Substitutions in an antibody Fv modelled against a Sesamum pentatricopeptide repeat protein

The target is a pentatricopeptide repeat-containing protein from Sesamum, possibly a single domain of it: MRELGLMRDLLSYNHVLGLYASDGRYKDAVATFDEMLKSLIKPDDSTFKSLGIILLKCGVPKNAIEKLELIRKEDTERGLQAWTSTLSSVIDMDDDVTDDDV

The starting binder is an antibody Fv: VH: EVQLVESGGGLVQPGGSLRLSCAASGFSVSRYPIHWVRQAPGKGLEWVASINPIVDDTYYADSVKGRFTISADTSKNTAYLQMNSLRAEDTAVYYCARLKKYIRGSGRKLRAYWGQGTLVTVSS VL: DIQMTQSPSSLSASVGDRVTITCRASQSINYLLAWYQQKPGKAPKLLIYSYNKLASGVPSRFSGSRSGTDFTLTISSLQPEDFATYYCQQDYLLPFTFGQGTKVEIK

This is the structural model for those sequences.
């Protein structure tokens, strides 16, 4: 079983991430992306296309997403931090929110 | 609990300056974009400026570009709108607002957070 | 900038009426349109996001629809508390832009 995890590749991660993004399973998509990074799989443009769809659906404007991608292309580490921070700002991984302030 | 409170509005002469404050509670201004939206008396809503601290980026409506500056101070958990070279058409109620957030949970839906606004009057 | 053209500018209606407000974007905004309700002296209140998703605490008599760049807010049975001004807003690109507003008045 552990050897199957070590055989995971970029195409497999991108496929799963794309399915979660299209299904509105944003928490699962973020977890998949985190696992991808922990497994030392280098994300590509397809990865960030899927994450960009999620951010759009969560109310991040397209030109703000384009800025994230520009930062990533100029400085990979800074870009990954900015993408991760943006995802965490719009996707609540905790189960503690019960109401709104209308 | 998320709250936004604007302050700093008042009467100012054309060509003058004014700084509005948007005091935030229940979240850090360093983690979320903050927006300023204004409404002239009897008129509609106009987006004025936004700051995204995650990527150190700012955006301005053409009508205020070069005259207004949006900023944030993490130590005071407050966003600011510095308004210079004020004109009569800048007279409005100014609101600050936080970017919509996807709220996970059983059927929970997006929320938008707005302050109650502060009035700026530019008149000689 | 993306222009949002809202119509009508005002309308008069009775409690129980079906009310329809339209908003057209000057270019594609995908599905990223919000509807706000505003009462005098109050901040805008989010009703609908992503053109057809109800915000938290919004009654089911409010609904939204889309055909290309044409968007519609519908109130299926107008209630006394629904007399307000309604704005559409695109949230696809900064700067965000609003429609001119529709005032819904009691007949």
């Amino acid at each position: 079983m552990r050897e199957l995890g070590l055989m995971r590749d970029l195409l497999s991660y991108n496929h799963v991430l794309g399915l979660y993004a299209s299904d509105g399973r944003y928490k699962d998509a973020v977890a998949t992306f985190d696992e991808m990074l922990k497994s030392l799989i280098k994300p590509d443009d397809s990865t960030f296309k899927s994450l960009g769809i999620i951010l759009l659906k969560c109310g991040v404007p397209k030109n703000a997403i384009e800025k994230l991608e520009l930062i990533r292309k100029e400085d990979t580490e800074r870009g990954l931090q900015a993408w991760t921070s943006t995802l965490s700002s719009v996707i609540d991984m905790d189960d503690d929110v019960t109401d709104d302030d209308v | 609990e998320v709250q936004l409170v604007e302050s700093g509005g008042g009467l100012v002469q054309p060509g003058g300056s004014l700084r509005l404050s948007c005091a935030a509670s229940g979240f850090s201004v360093s983690r979320y974009p903050i927006h300023w939206v204004r409404q002239a008396p009897g008129k509609g809503l106009e987006w004025v400026a936004s700051i995204n601290p995650i990527v150190d980026d700012t955006y301005y409506a053409d009508s205020v570009k070069g005259r207004f500056t949006i900023s944030a101070d993490t130590s005071k958990n407050t966003a600011y709108l510095q308004m210079n070279s004020l004109r009569a058409e800048d007279t409005a109620v100014y609101y600050c607002a936080r970017l919509k957030k996807y709220i996970r949970g059983s059927g929970r839906k997006l929320r938008a957070y707005w302050g109650q606004g502060t009035l700026v009057t530019v008149s000689s | 900038d993306i222009q949002m053209t809202q119509s009508p500018s005002s309308l008069s209606a009775s409690v129980g009426d079906r009310v329809t407000i339209t908003c057209r974007a000057s270019q594609s905004i995908n599905y990223l349109l919000a509807w706000y309700q505003q009462k005098p002296g109050k901040a805008p209140k989010l009703l609908i996001y992503s053109y057809n998703k109800l915000a938290s605490g919004v009654p089911s008599r409010f609904s939204g629809s889309r055909s290309g760049t044409d968007f519609t807010l519908t109130i299926s049975s107008l209630q006394p508390e629904d007399f307000a001004t309604y704005y559409c807003q695109q949230d696809y690109l900064l700067p965000f832009t609003f429609g001119q507003g529709t005032k819904v008045e009691i007949k």

Numbering is sequential along each chain. Binder residues are labelled heavy or light, and all others belong to the target. All structures and outcomes are computed, not measured.

The site is largely helical. Heavy V55 lies against K67, L68 and I71, and heavy I54 against A82, S85 and T86. Heavy CDR3 reaches V90 and the acidic tail beyond it, while the light chain covers L56, K57 and P61 to N63.

Round 1 tries heavy K101->Y and heavy G105->N, which rank worse than the start. Both CDR3 positions have marginal contacts before and after. The Fv shifts, however, and heavy R104 loses its salt bridge to D95 while heavy Y32 trades S89 for M93.

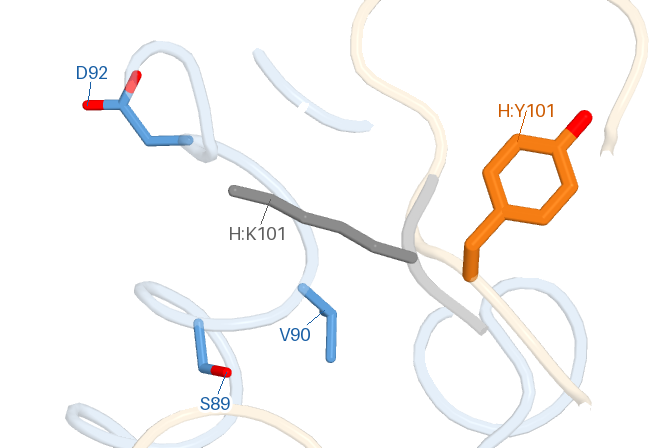
Heavy K101->Y near S89, V90 and D92, with the old side chain gray, the new one orange and target residues blue. The close-ups each come from a single predicted structure, whose polar contacts are dashed; some don't hold up in repeat predictions, and the text doesn't count them.

In round 2, heavy Y113->G, light Y31->K and light L32->I are predicted to destabilize the complex. Light I32 keeps L56 and adds K57, but light K31 loses the tyrosine's contact with K57, perhaps because the two lysines repel. Heavy position 113 stays outside the interface.

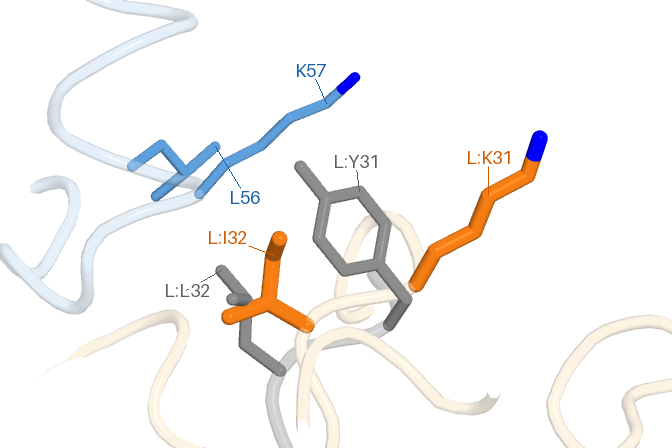
Light L32->I and light Y31->K near L56 and K57.

Round 3 pairs heavy R104->H with light F96->Y, a combination predicted to be harmless, though no improvement. The histidine gives up the D95 salt bridge but also removes a positive charge near K27, and these effects may cancel. Light Y96 rests on P61 as the phenylalanine does.

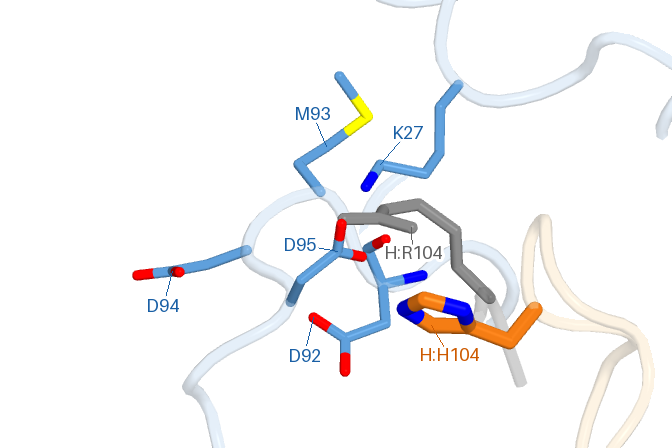
Heavy R104->H with K27 and D92 to D95.

Heavy V55->K and heavy R104->V, in round 4, are expected to give a weaker binder. The lysine abandons the patch formed by K67, L68 and I71, which plausibly suits a hydrophobic side chain better than a positive one. Neighbouring heavy I54 loses S85 and T86, and heavy V104 only grazes K27.

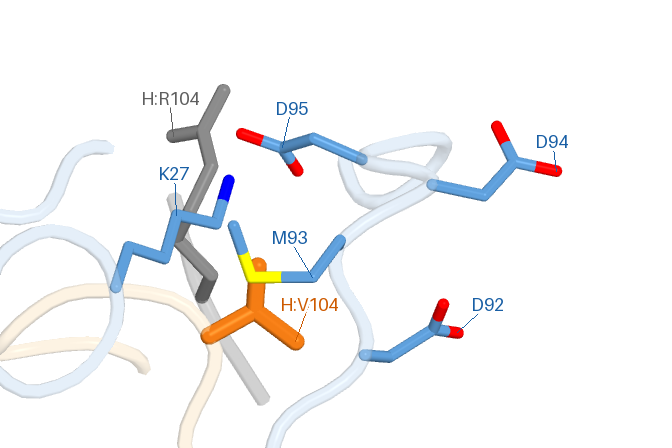
Heavy R104->V with K27 and D92 to D95.

Round 5 combines light L32->T, light L94->V and light F96->V, and ranks worse. The first two preserve their contacts, whereas light V96 no longer reaches P61. Proline stacks well against aromatic rings, so this loss is a likely contributor.

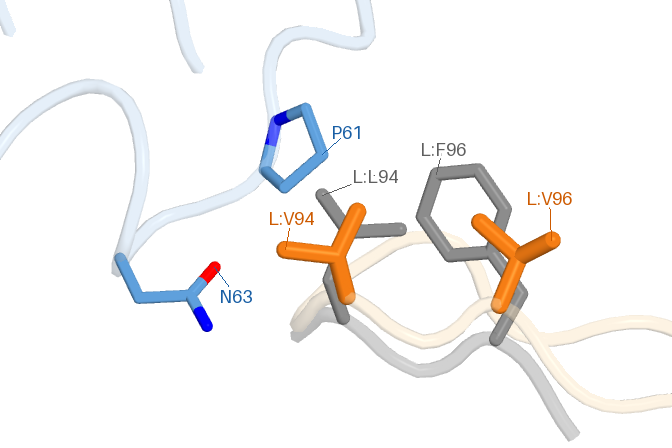
Light L94->V and light F96->V near P61 and N63.

In round 6, heavy R104->F with light F96->R is predicted to be harmful. Light R96 stays against P61 and adds a hydrogen bond to the G59 backbone, but placing a charge there may be costly. Heavy F104 forfeits the D95 salt bridge and only brushes G24 and K27.

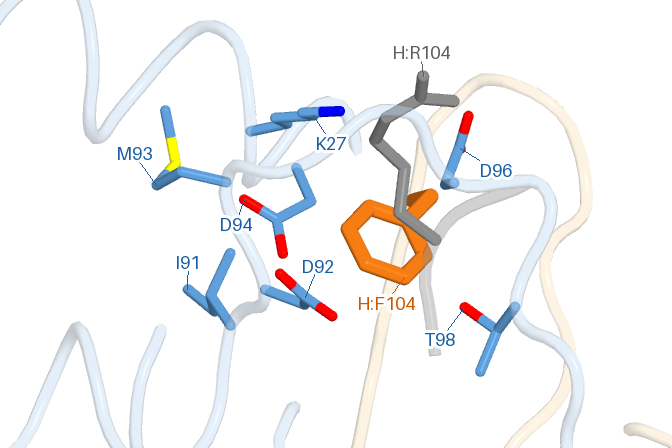
Heavy R104->F with K27, I91, D92 and nearby tail residues.

Round 7 introduces heavy L99->I, light S56->W and light D91->N, which are predicted to destabilize the complex. The clearest change is in light CDR2, where the serine's hydrogen bond to D100 gives way to a glancing tryptophan contact. The other two positions engage the target little or not at all.

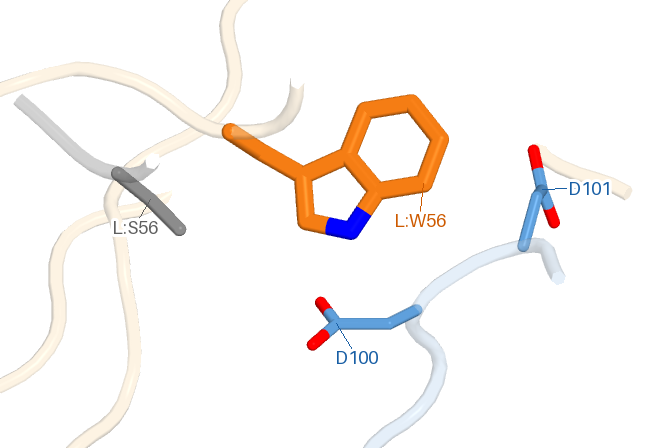
Light S56->W beside D100 and D101.

Round 8 tests heavy V55->I, heavy K100->R and heavy I103->V, which are predicted to stabilize the complex. The larger isoleucine keeps K67, L68 and I71 and also reaches A64. Heavy R100 forms a new hydrogen bond to the S89 backbone, and heavy V103 settles against Y26. Any of these may contribute, and the gain comes even though heavy R104 leaves D95 as the Fv moves. All three are carried forward in the running best.

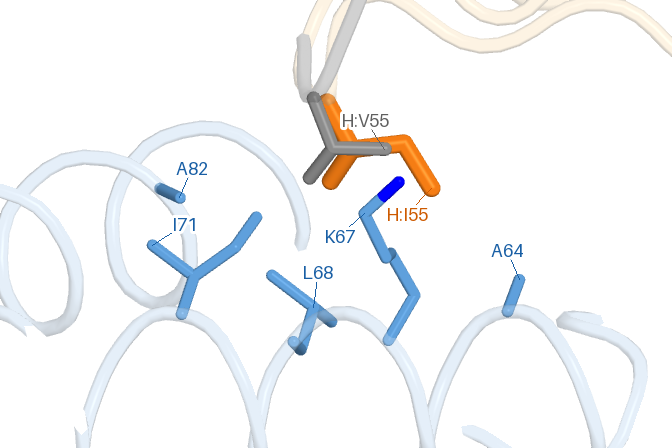
Heavy V55->I among A64, K67, L68, I71 and A82.

In round 9, heavy Y32->H, heavy K109->R and light L93->D rank worse than the running best. The aspartate gains hydrogen bonds to N63, but the smaller histidine nearly loses S89, and heavy position 109 stays clear of the target. The lost contact, or the cost of partly burying a charge, may outweigh the new bonds.

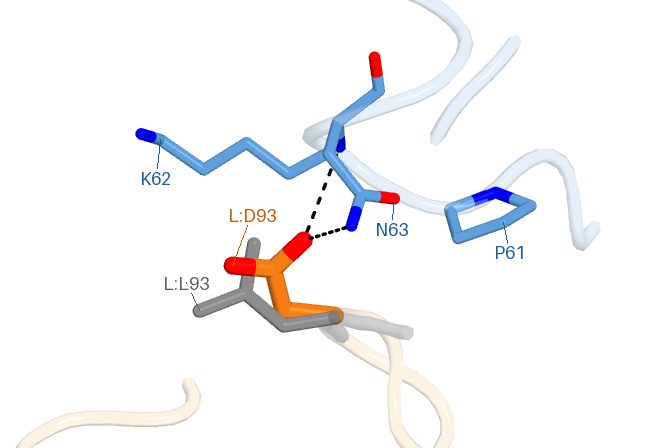
Light L93->D beside P61, K62 and N63.

Round 10 makes heavy Y32->H, heavy R100->P and light Y92->L, and the result is expected to be a much weaker binder. Proline removes the hydrogen bond to S89 and may distort CDR3. Light L92 keeps the backbone bond with K62 but loses L56. Heavy CDR2 also slips off A64 and A82, so the damage is widely spread.

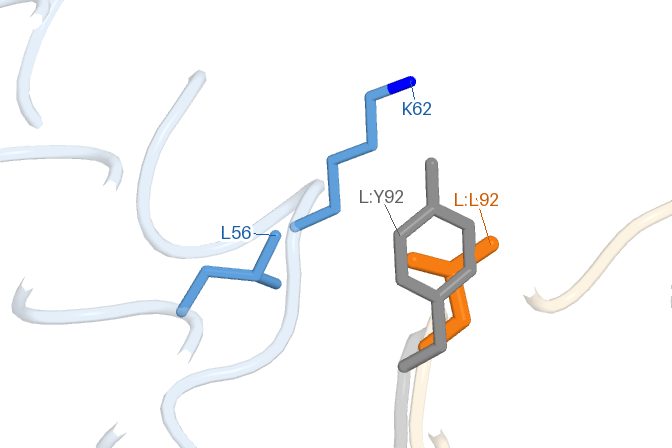
Light Y92->L near L56 and K62.

Heavy R100->L, light D91->L and light L93->S follow in round 11 and rank far worse. Leucine cannot supply the arginine's hydrogen bond, and the small serine only skims K62 and N63. Light L91 makes no lasting contact, and in the altered fit heavy Y32 leaves S89 and heavy I54 leaves A82.

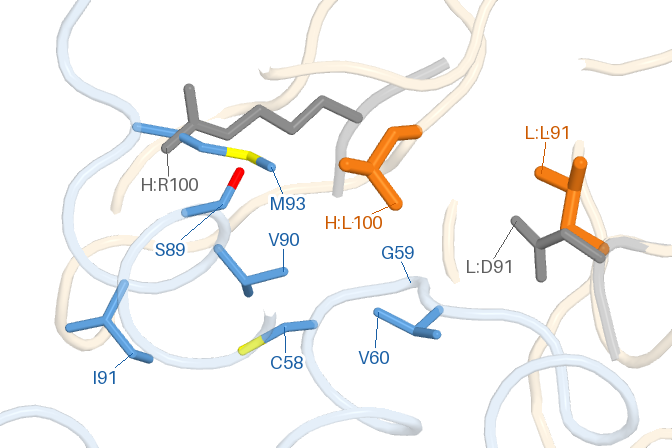
Heavy R100->L and light D91->L with C58 to V60 and S89 to I91.

Round 12 brings heavy I54->L, heavy Y102->N and light Y92->Q, which are predicted to be very harmful. Heavy N102 largely loses the tyrosine's contact with V90 and I91, and light Q92 retains only the backbone bond with K62. Both rings probably provide nonpolar surface that small amides cannot. Heavy L54 exchanges A82 for T86.

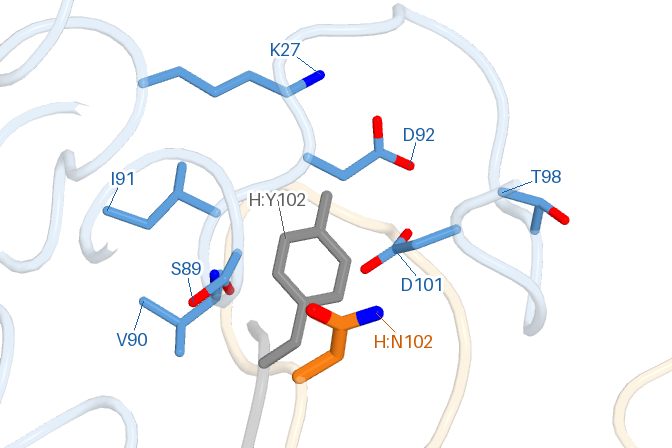
Heavy Y102->N with S89 to D92 and K27.

In round 13, heavy D57->Q, heavy V103->L and light F96->L are predicted to destabilize the complex sharply. Heavy Q57 gains contact with K67 but drops a negative charge beside that lysine. Heavy L103 leaves Y26, and light L96 hardly reaches P61, again suggesting a preference for a ring there.

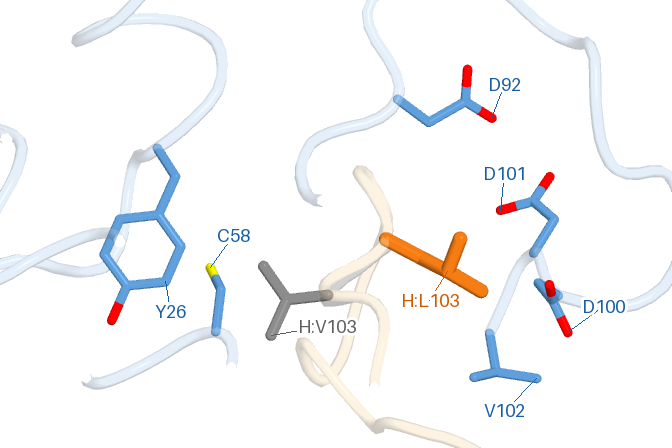
Heavy V103->L with Y26, C58, D92 and D101.

Round 14 pairs heavy R104->D with light L32->S and ranks better, so both enter the running best. The contacts do not readily explain this, since a salt bridge to D99 disappears and contact with L56 weakens. Heavy D104 sits loosely by K27, where a negative charge may be favorable, but neither substitution is tested alone.

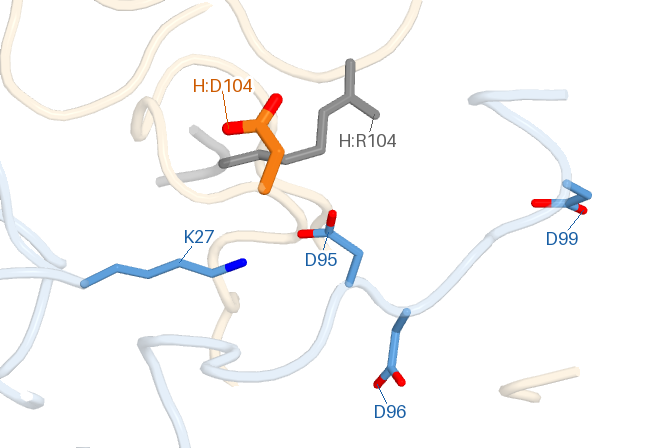
Heavy R104->D with K27, D95, D96 and D99.

Round 15 applies the reversion light S32->L together with light L93->D, and is expected to give a much weaker binder. The leucine regains L56 and the aspartate again bonds to N63, but the Fv moves and heavy CDR2 loses A64 and A82. Light D93 appears in round 9 too, which casts suspicion on it without isolating it.

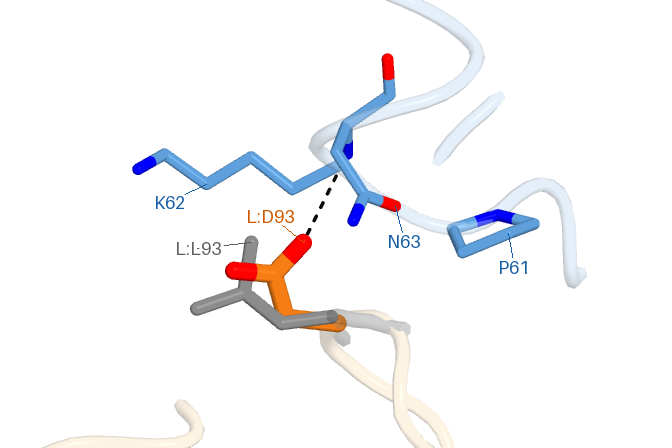
Light L93->D near P61, K62 and N63.

In round 16, light Y31->L and light L94->A are predicted to be harmful. Light position 31 is by now out of contact with either side chain. Light A94 keeps the backbone hydrogen bond to N63 but is too short to reach P61, the likelier cause.

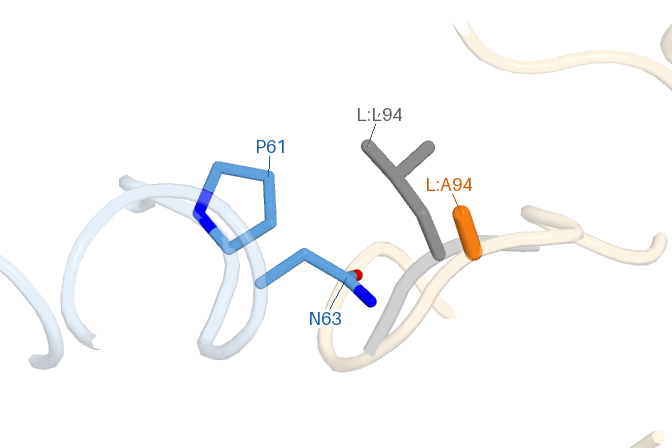
Light L94->A beside P61 and N63.

The best design overall comes from round 14 and carries heavy V55->I, heavy K100->R, heavy I103->V, heavy R104->D and light L32->S. It ranks far better than the start, and its interface is predicted with confidence: VH: EVQLVESGGGLVQPGGSLRLSCAASGFSVSRYPIHWVRQAPGKGLEWVASINPIIDDTYYADSVKGRFTISADTSKNTAYLQMNSLRAEDTAVYYCARLRKYVDGSGRKLRAYWGQGTLVTVSS VL: DIQMTQSPSSLSASVGDRVTITCRASQSINYSLAWYQQKPGKAPKLLIYSYNKLASGVPSRFSGSRSGTDFTLTISSLQPEDFATYYCQQDYLLPFTFGQGTKVEIK

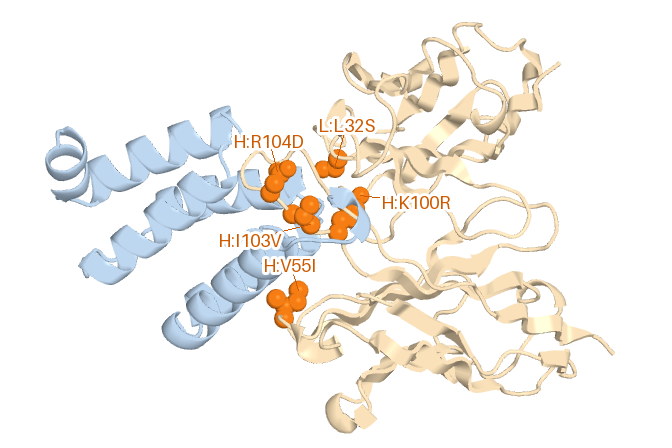
The final complex, with the target pale blue, the binder pale orange and side chains that differ from the start as orange spheres.

The predictions favor hydrophobic residues in heavy CDR2, with heavy I55 against A64, K67, L68 and I71, and heavy I54 against A82 and S85. They also favor tyrosines at heavy 32, by S89, and heavy 102, whose backbone bonds to V90. In light CDR3, the preferred arrangement is light Y92 across L56 and K62, leucines at light 93 and 94 along P61 to N63, and an aromatic ring at light 96 on P61. The final model adds salt bridges from heavy D56 to R78 and from heavy R111 to D100. Heavy R100 is worth keeping, although its bond to S89 is not evident in that model, and heavy 104 tolerates an acidic residue.

Because every round changes several residues, these preferences remain inferences. On the predictions, a design should avoid shrinking the aromatic anchors, shortening the light CDR3 leucines, or placing charges at heavy 55, light 93 or light 96, even where a new hydrogen bond appears.